Biochemist: The target is a phage gp6-like head-tail connector protein, or perhaps one domain of it. Target sequence: MTRDDLLTLLQADLNLLMPDETRLAQLNHLLDSAVQFITREGVVLTSPYSVEDGQLIIMYAAYLFRKRATDEGMPRMLRWTLNNRIFGKKAGTENAT
The first template is an antibody Fv, with each chain numbered sequentially. Starting heavy and light chains: VH: EVQLVESGGGLVQPGGSLRLSCAASGFTISTYTMSWVRQAPGKGLEWVSLITNIFGLIYYADSVKGRFTISRDNSKNTLYLQMNSLRAEDTAVYYCARDLDSWNPGDLSVWGQGTLVTVSS VL: DIQMTQSPSSLSASVGDRVTITCQASQDIDDDLNWYQQKPGKAPKLLIYDATNLHTGVPSRFSGSGSGTDFTFTISSLQPEDIATYYCQQPYKPTLTFGQGTKVEIK

Backbone model:
Amino acid sequence: MTRDDLLTLLQADLNLLMPDETRLAQLNHLLDSAVQFITREGVVLTSPYSVEDGQLIIMYAAYLFRKRATDEGMPRMLRWTLNNRIFGKKAGTENAT
Amino acid sequence: EVQLVESGGGLVQPGGSLRLSCAASGFTISTYTMSWVRQAPGKGLEWVSLITNIFGLIYYADSVKGRFTISRDNSKNTLYLQMNSLRAEDTAVYYCARDLDSWNPGDLSVWGQGTLVTVSS
Amino acid sequence: DIQMTQSPSSLSASVGDRVTITCQASQDIDDDLNWYQQKPGKAPKLLIYDATNLHTGVPSRFSGSGSGTDFTFTISSLQPEDIATYYCQQPYKPTLTFGQGTKVEIK
Repeated sequence: MTRDDLLTLLQADLNLLMPDETRLAQLNHLLDSAVQFITREGVVLTSPYSVEDGQLIIMYAAYLFRKRATDEGMPRMLRWTLNNRIFGKKAGTENAT
Repeated sequence: EVQLVESGGGLVQPGGSLRLSCAASGFTISTYTMSWVRQAPGKGLEWVSLITNIFGLIYYADSVKGRFTISRDNSKNTLYLQMNSLRAEDTAVYYCARDLDSWNPGDLSVWGQGTLVTVSS
Repeated sequence: DIQMTQSPSSLSASVGDRVTITCQASQDIDDDLNWYQQKPGKAPKLLIYDATNLHTGVPSRFSGSGSGTDFTFTISSLQPEDIATYYCQQPYKPTLTFGQGTKVEIK
């Protein structure tokens, strides 16, 4: 997933139709902040991103966007996934093929 | 309509193996967290294992770690539980369950009817 | 692991009575607390999620409250079809845990 892919998918997740240049700059900043917060915890992210890593970045950026308007906590799936990435694979990470 | 149908239960000797299947319909299993939950006769619910959505995190209860393996086959839309080194205390009805939504794992909204596993000499 | 303690283990009540079941978590789990109903010989049914939210199709006589470590489940007016065992369950951590259950019977 490229940076443009992340931006497009973040817009879709937030249901933002035809954002102007200011809104796009804001979304890009949120993507940068998400990458910074995730990697600051010790998670390795390498561009171009896998689908899994891209989805993690999008989910974090969407959380940052939504928490500006609410006292909403971190979504449970985001918290579980970050904790797994930070502390290693506590029960194994055997994915169904 | 969303449905889950378990199969593969039966009578097995201690130390034996069984593979449970959970056929899903009306949704794509890879987009939800799927769980196995068991209930011994006359006892309460015990969570056994889960596999999350596309992130694919896998967790087990301590009582089954190293003996049971959860997996899914997305092409068959089917969840599995491979049970090895079975013990008498594994005797239970085994349910598969799906989450309420993809973002909040562990809110078990859709359940199958269960399949009975009996481990006995 | 997070331990979930329900009280009482069983109760008997009359039709129309208010029934209250409590659940205590061994640590703070925010609002991540679910309530299930299981009728004899049937699969469990999700009634309440996130401590207070009624699942689709659940009658309004069922309610939940609490946050942190102390949670309450209430049936405002017990009906004959409410004979079941009720379980609390936490999804806060990935190793999910259930309470031991509360059996509700009609006098």
Where does it sit?

Structural biologist: On a helical surface centered on Arg76, Met77, Arg79 and Trp80, with Glu52, Gln55 and Met59 alongside. In the model, heavy CDR-H2 lays Phe55 across Glu52, Gln55, Met59 and Met77, while CDR-H3 puts Trp103 on Met59 and Pro105 on Arg76, Met77 and Trp80. Three acids, heavy Asp107 and light Asp32 and Asp50, form salt bridges with Arg76, and Asp32 also reaches Arg79. Every pose and ranking here comes from structure prediction; none of it has been measured.

Biochemist: Take the first mutant: heavy Ser102 to Asp and Gly106 to Arg in CDR-H3, with light Pro94 to Ser in CDR-L3. How does it fare?

Structural biologist: It is strongly disfavored by the calculation, so the template stays. Pro94 packs on target Trp80, while Ser102 and Gly106 only graze Met77 and Arg76. The mutant yields no credible complex, so its contacts can't be read. Arg106 would add positive charge beside Arg76, which may contribute.

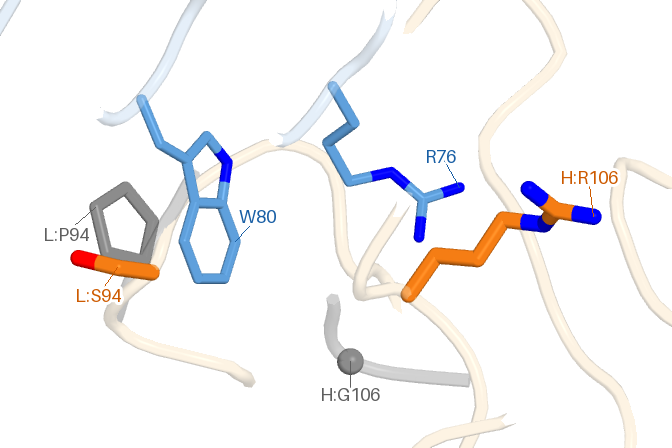
Close-up of light Pro94 to Ser and heavy Gly106 to Arg near target Arg76 and Trp80, with old side chains gray, new ones orange and target residues blue. In every panel, a dashed line is a polar contact in that particular model; the text counts only contacts that most of the models share.

Biochemist: Next, heavy Thr52 to Ser, heavy Asn104 to His and light Pro94 to Leu?

Structural biologist: Inferior by the score; the template is kept. Ser52 still packs on Met77 but loses Trp80, and His104 loses the backbone hydrogen bond to Arg76. Leu94 stays on Trp80. The pose shifts too, and Phe55 gives up Leu56, Met59 and Met77. Serine's smaller side chain may explain the contact lost at position 52, but not the whole result.

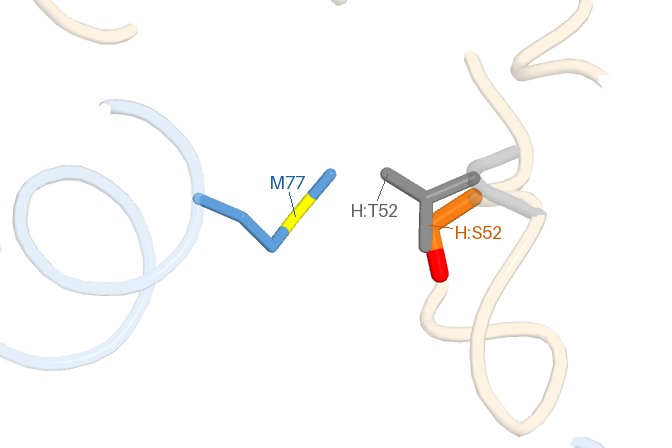
Close-up of heavy Thr52 to Ser near target Met77.

Biochemist: What about heavy Leu57 to His in CDR-H2, light Tyr92 to Gln and light Pro94 to Met?

Structural biologist: This mutant underperforms in silico, and the template stands. His57 actually gains, packing on Thr81 and Asn84 and hydrogen-bonding to Asn84. Gln92 keeps its backbone hydrogen bonds to Arg79 and Trp80, but swaps Tyr92's packing on Arg79 for a side-chain hydrogen bond. Met94 still covers Trp80. Losing the aromatic ring over Arg79 is a plausible cost, though no mutation is isolated.

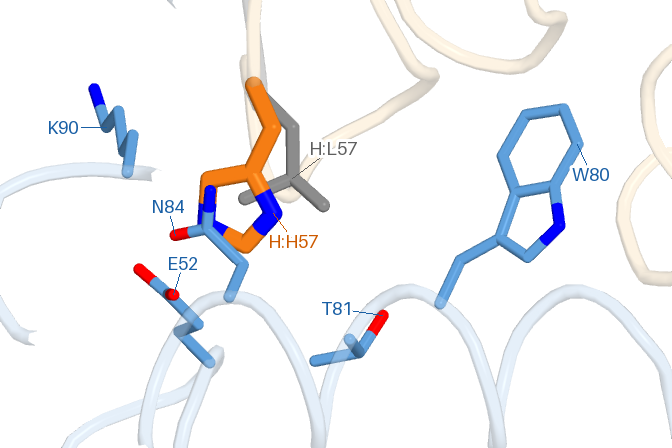
Close-up of heavy Leu57 to His near target Glu52, Trp80, Thr81, Asn84 and Lys90.

Biochemist: Now heavy Gly56 to Ser, Asp101 to Ser and Ser109 to Gly, plus light Lys93 to Asp?

Structural biologist: Predicted to be tolerated: the score hardly moves, and the template is unchanged. These positions lie at the margin. Ser56 brushes Asn95 and Ala96, Asp93 touches Trp80 as lightly as Lys93 did, and heavy 101 and 109 make no steady contact before or after. Peripheral positions can probably absorb such changes.

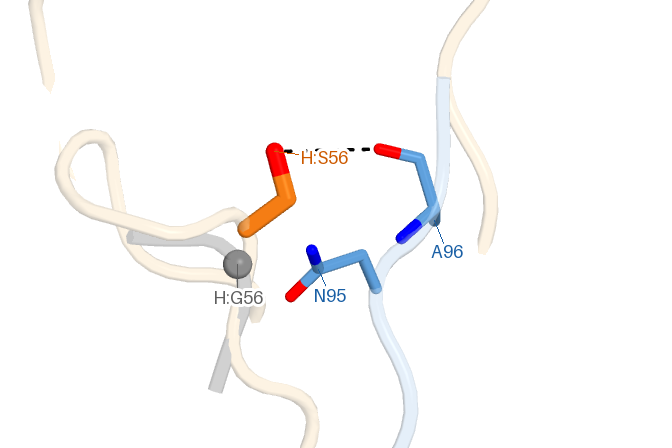
Close-up of heavy Gly56 to Ser near target Asn95 and Ala96.

Biochemist: And heavy Thr52 to Glu with Ile54 to Leu, plus light Pro91 to Phe and Lys93 to Thr?

Structural biologist: Predicted to be severely damaging, so nothing is carried forward. In the template, Thr52 packs on Met77 and Trp80, Ile54 on Gln55, and light Pro91 on Arg76. No reliable pose emerges for the mutant. Glu52 would place a charge against the largely nonpolar Met77 and Trp80, a likely but unproven cause.

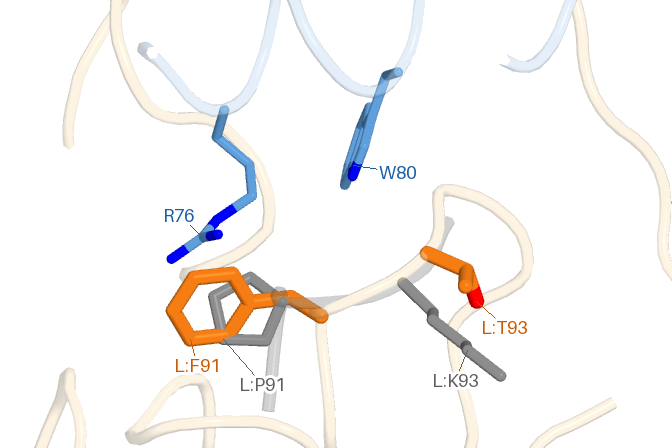
Close-up of light Pro91 to Phe and Lys93 to Thr near target Arg76 and Trp80.

Biochemist: Heavy Ile29 to Leu in CDR-H1, Phe55 to Leu and Asn104 to Ser, with light Lys93 to Arg?

Structural biologist: Neither superior nor inferior by the score; the template remains. Leu55 abandons Leu56, Met59, Met77 and Thr81, but keeps Glu52 and Gln55 and adds Val51. Ser104 retains the backbone hydrogen bond to Arg76. Leucine is smaller than phenylalanine yet still greasy, which may be why the exchange comes out even.

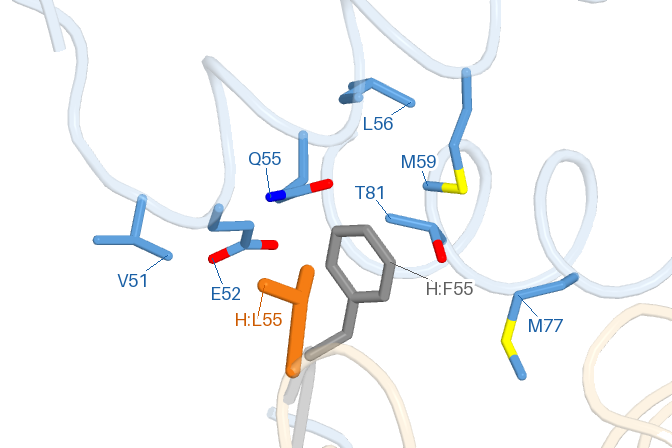
Close-up of heavy Phe55 to Leu near target Val51, Glu52, Gln55, Leu56, Met59, Met77 and Thr81.

Biochemist: Suppose heavy Trp103 becomes Met, heavy Pro105 becomes Gln, and light Tyr92 becomes Gln?

Structural biologist: That mutant is heavily disfavored by the calculation, and the template holds. Trp103 packs on Met59 and pairs backbone-to-backbone with Met77; Pro105 covers Arg76, Met77 and Trp80. The mutant has no trustworthy pose. Polar Gln105 is a poor match for Met77 and Trp80, though the blame can't be assigned.

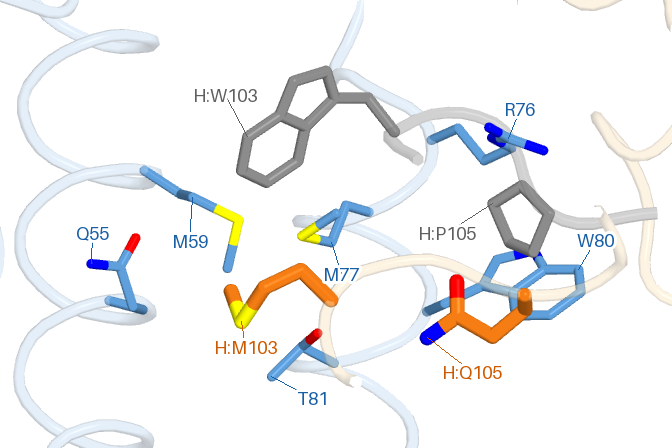
Close-up of heavy Trp103 to Met and Pro105 to Gln near target Gln55, Met59, Arg76, Met77, Trp80 and Thr81.

Biochemist: Heavy Ile58 to Ala, Tyr59 to Met and Pro105 to Tyr?

Structural biologist: It falls far behind the template in silico and is dropped. Ile58 has no steady contact and Tyr59 only grazes Trp80 and Asn84, so Pro105 is the one substantial contact altered. Tyr105 is much bulkier and may not fit, but the model offers no dependable pose to confirm it.

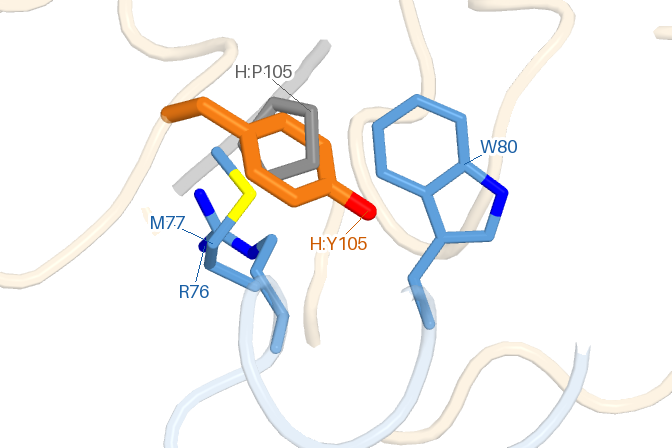
Close-up of heavy Pro105 to Tyr near target Arg76, Met77 and Trp80.

Biochemist: Heavy Gly56 to Ser and Trp103 to Met, with light Tyr92 to Trp and Lys93 to Thr?

Structural biologist: Predicted to be advantageous, and this mutant becomes the new template with all four mutations. Met103 keeps Met59, adds Pro75, and extends its backbone pairing to Arg76 as well as Met77. Trp92 preserves Tyr92's contacts with Arg79 and Trp80. Met103's flexible, nonpolar chain may suit the Met59 and Pro75 surface, but the four mutations are not separated.

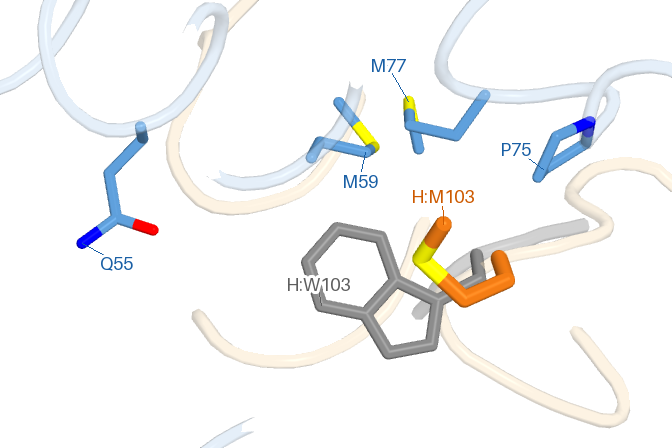
Close-up of heavy Trp103 to Met near target Gln55, Met59, Pro75 and Met77.

Biochemist: On that template, heavy Ile58 to Asn, heavy Pro105 to Asp and light Pro91 to Gln?

Structural biologist: Far inferior by the score; the template doesn't change. Pro105 still covers Arg76, Met77 and Trp80 there, and light Pro91 packs on Arg76 with a backbone hydrogen bond to Trp80. The mutant's pose is too uncertain to read. Asp105 could attract Arg76, but would sacrifice nonpolar cover over Met77 and Trp80, a probable penalty.

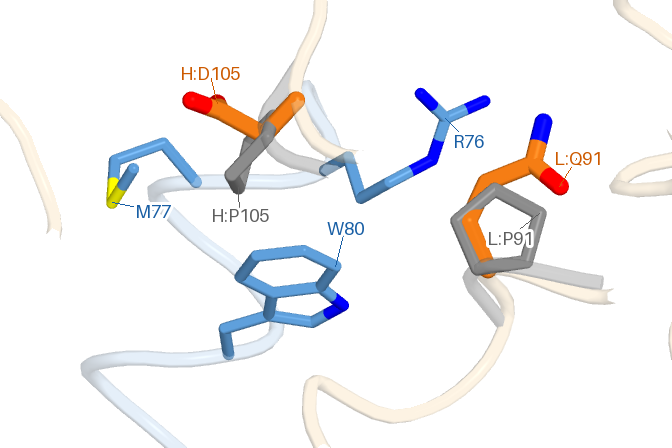
Close-up of heavy Pro105 to Asp and light Pro91 to Gln near target Arg76, Met77 and Trp80.

Biochemist: Heavy Tyr59 to His, Pro105 to Ile and Asp107 to Gly, plus light Asp50 to Gln?

Structural biologist: The calculation predicts severe damage, so the template survives. Asp107 and Asp50 each hold a salt bridge with Arg76, and Tyr59 hydrogen-bonds to Asn84. Again no convincing complex forms. Removing two negative charges facing an arginine is a reasonable explanation, although Ile105 changes a key contact too.

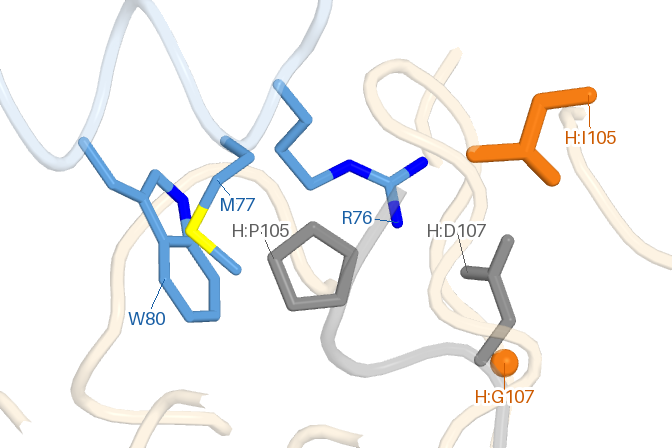
Close-up of heavy Pro105 to Ile and Asp107 to Gly near target Arg76, Met77 and Trp80.

Biochemist: Heavy Asn53 to Gln, light Asp32 to Ala and light Pro94 to Phe?

Structural biologist: It underperforms badly in silico, and the template is retained. Here the pose is readable. Ala32 loses the salt bridges to Arg76 and Arg79, while Phe94 still packs on Trp80 and Gln53 touches Met77 as weakly as Asn53 did. The missing negative charge is the clearest loss, though Phe94 may also contribute.

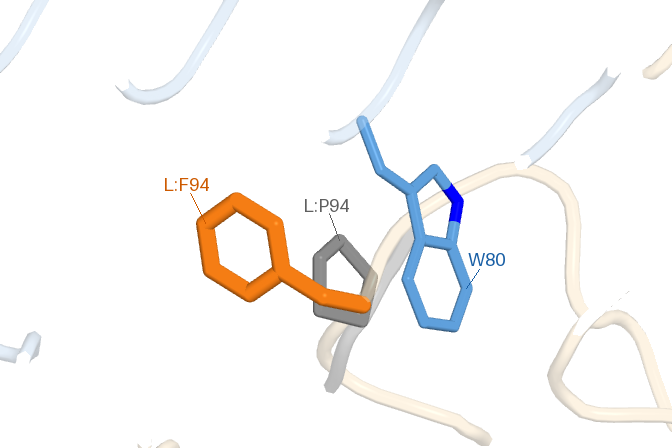
Close-up of light Pro94 to Phe near target Trp80.

Biochemist: Heavy Tyr59 to His and Gly106 to Leu, with light Trp92 to Ile and Thr93 to Ile?

Structural biologist: Strongly disfavored by the calculation; the template persists. Trp92 packs on Arg79, and Tyr59 hydrogen-bonds to Asn84. The mutant gives no pose worth interpreting. Ile92 lacks an aromatic ring to set against Arg79, one possible cause among four mutations.

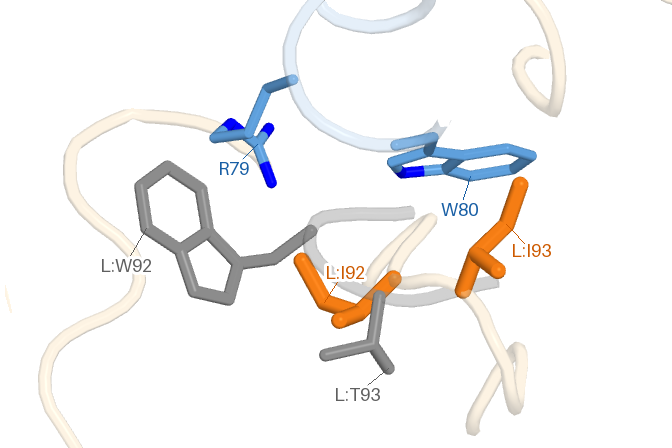
Close-up of light Trp92 to Ile and Thr93 to Ile near target Arg79 and Trp80.

Biochemist: Heavy Phe55 to Leu, Leu57 to Phe and Ser102 to Lys?

Structural biologist: This one outperforms the template in silico and replaces it, carrying all three mutations forward. Leu55 gives up Leu56, Met59, Met77 and Thr81, keeps Gln55, and gains Val51 and Glu52. Phe57 moves from Asn84 to Glu52. Ile54 now reaches Met59, and Asn104 adds a side-chain hydrogen bond to the backbone of Arg76. Lys102 merely skims Met77. The gain may reflect this redistributed packing, but it belongs to the set.

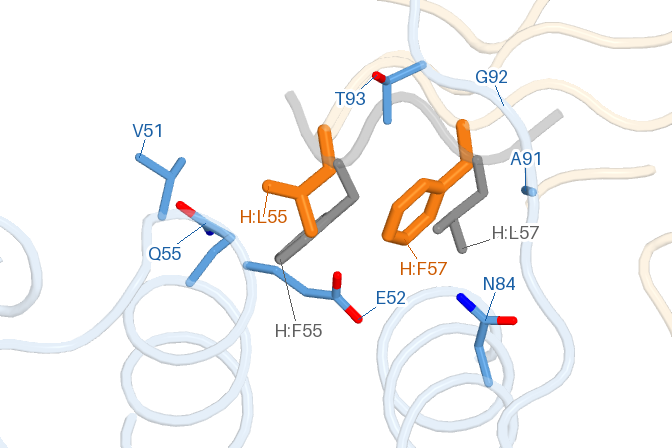
Close-up of heavy Phe55 to Leu and Leu57 to Phe near target Val51, Glu52, Gln55, Asn84, Ala91, Gly92 and Thr93.

Biochemist: Heavy Ile54 to Trp, Ile58 to Met and Met103 to Leu, plus light Trp92 to Gln?

Structural biologist: Inferior by the score, so the template stays put. Trp54 loses Gln55, Leu103 loses Met59 and Pro75, and Gln92 loses its packing on Arg79. New hydrogen bonds, from Met58's backbone to Lys89 and from Tyr59 to Asn84, evidently don't compensate. The lost packing probably matters, but can't be apportioned.

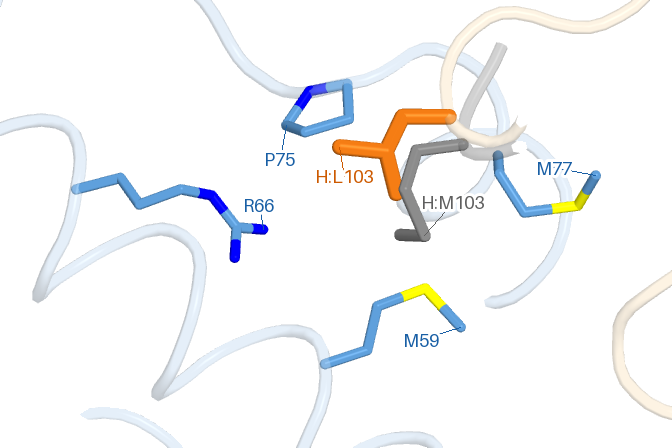
Close-up of heavy Met103 to Leu near target Met59, Arg66, Pro75 and Met77.

Biochemist: Heavy Ile54 to Leu, Ser56 to His and Ile58 to Val?

Structural biologist: Predicted to be highly damaging; the template is untouched. Leu54 keeps Met59 and Met77 but drops Gln55, His56 gains packing on Ala96, and position 58 stays without steady contact. Those modest changes don't explain so large a fall.

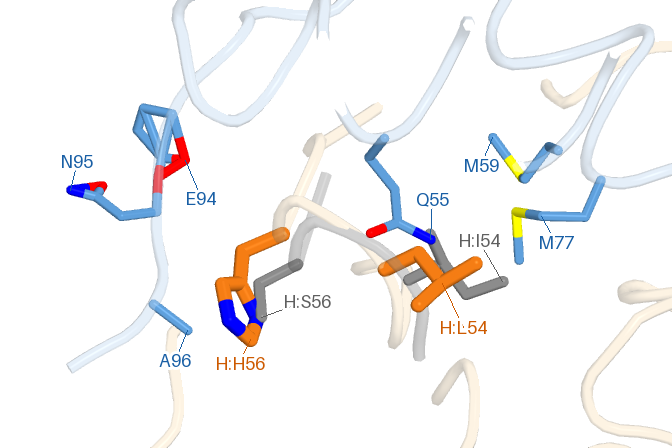
Close-up of heavy Ile54 to Leu and Ser56 to His near target Gln55, Met59, Met77, Glu94, Asn95 and Ala96.

Biochemist: Heavy Met103 to Tyr and Asn104 to Glu, with light Trp92 to Tyr?

Structural biologist: It ranks far below the template in silico and is discarded. Tyr103 loses Met59, Pro75 and the backbone pairing with Arg76. Glu104 gains a salt bridge with Arg76 but loses the side-chain hydrogen bond to that residue's backbone. Tyr92 keeps Trp92's contacts. One added charge pair apparently can't offset the other losses.

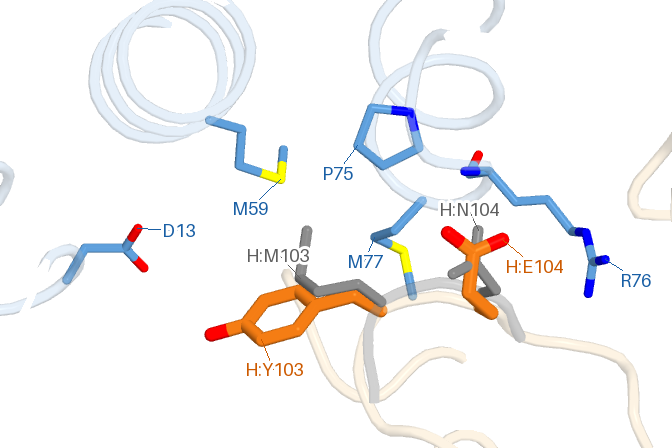
Close-up of heavy Met103 to Tyr and Asn104 to Glu near target Asp13, Met59, Pro75, Arg76 and Met77.

Biochemist: Which design finishes on top, and what does this target want?

Structural biologist: The last template, from the Leu55, Phe57 and Lys102 mutant, which also carries heavy Ser56 and Met103 and light Trp92 and Thr93. It is far superior to the start by the score, with moderate confidence in its interface. Final heavy and light chains: VH: EVQLVESGGGLVQPGGSLRLSCAASGFTISTYTMSWVRQAPGKGLEWVSLITNILSFIYYADSVKGRFTISRDNSKNTLYLQMNSLRAEDTAVYYCARDLDKMNPGDLSVWGQGTLVTVSS VL: DIQMTQSPSSLSASVGDRVTITCQASQDIDDDLNWYQQKPGKAPKLLIYDATNLHTGVPSRFSGSGSGTDFTFTISSLQPEDIATYYCQQPWTPTLTFGQGTKVEIK

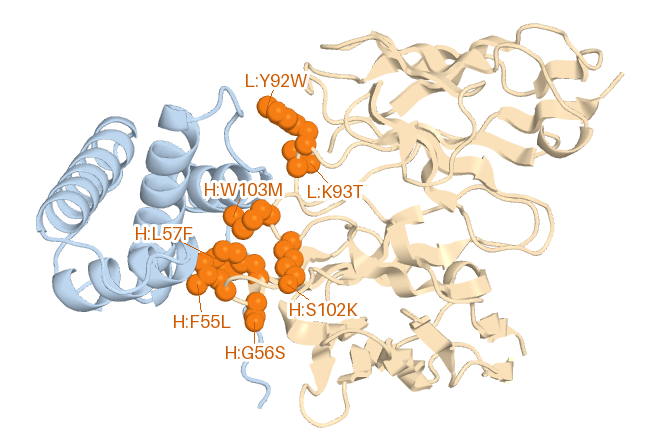
The whole final complex, target pale blue and binder pale orange, with side chains that differ from the start as orange spheres.

Biochemist: And the lessons by position?

Structural biologist: The predictions favor nonpolar cover over Met77 and Trp80, ringed by negative charge for Arg76 and Arg79. Heavy Pro105 looks central: Gln, Tyr, Asp and Ile all appear in badly damaged mutants, though never alone. Light Pro94 is similar, since Ser, Leu, Met and Phe all come with losses. Keep the acids at heavy 107 and light 32 and 50.

At heavy 52, Thr is preferred to Ser or Glu. At heavy 103, Met does best, while Leu and Tyr shed packing. Light 92 seems to want an aromatic residue, as Gln and Ile appear only in losing mutants. In CDR-H2, Ile54, Leu55 and Phe57 work together in the best design. Avoid Arg or Leu at heavy Gly106. Light 93 looks more forgiving, with Asp and Arg both found in neutral mutants.

Most of these mutations traveled in groups, so the lessons are leads to test singly. Whether any of these designs truly binds remains unknown.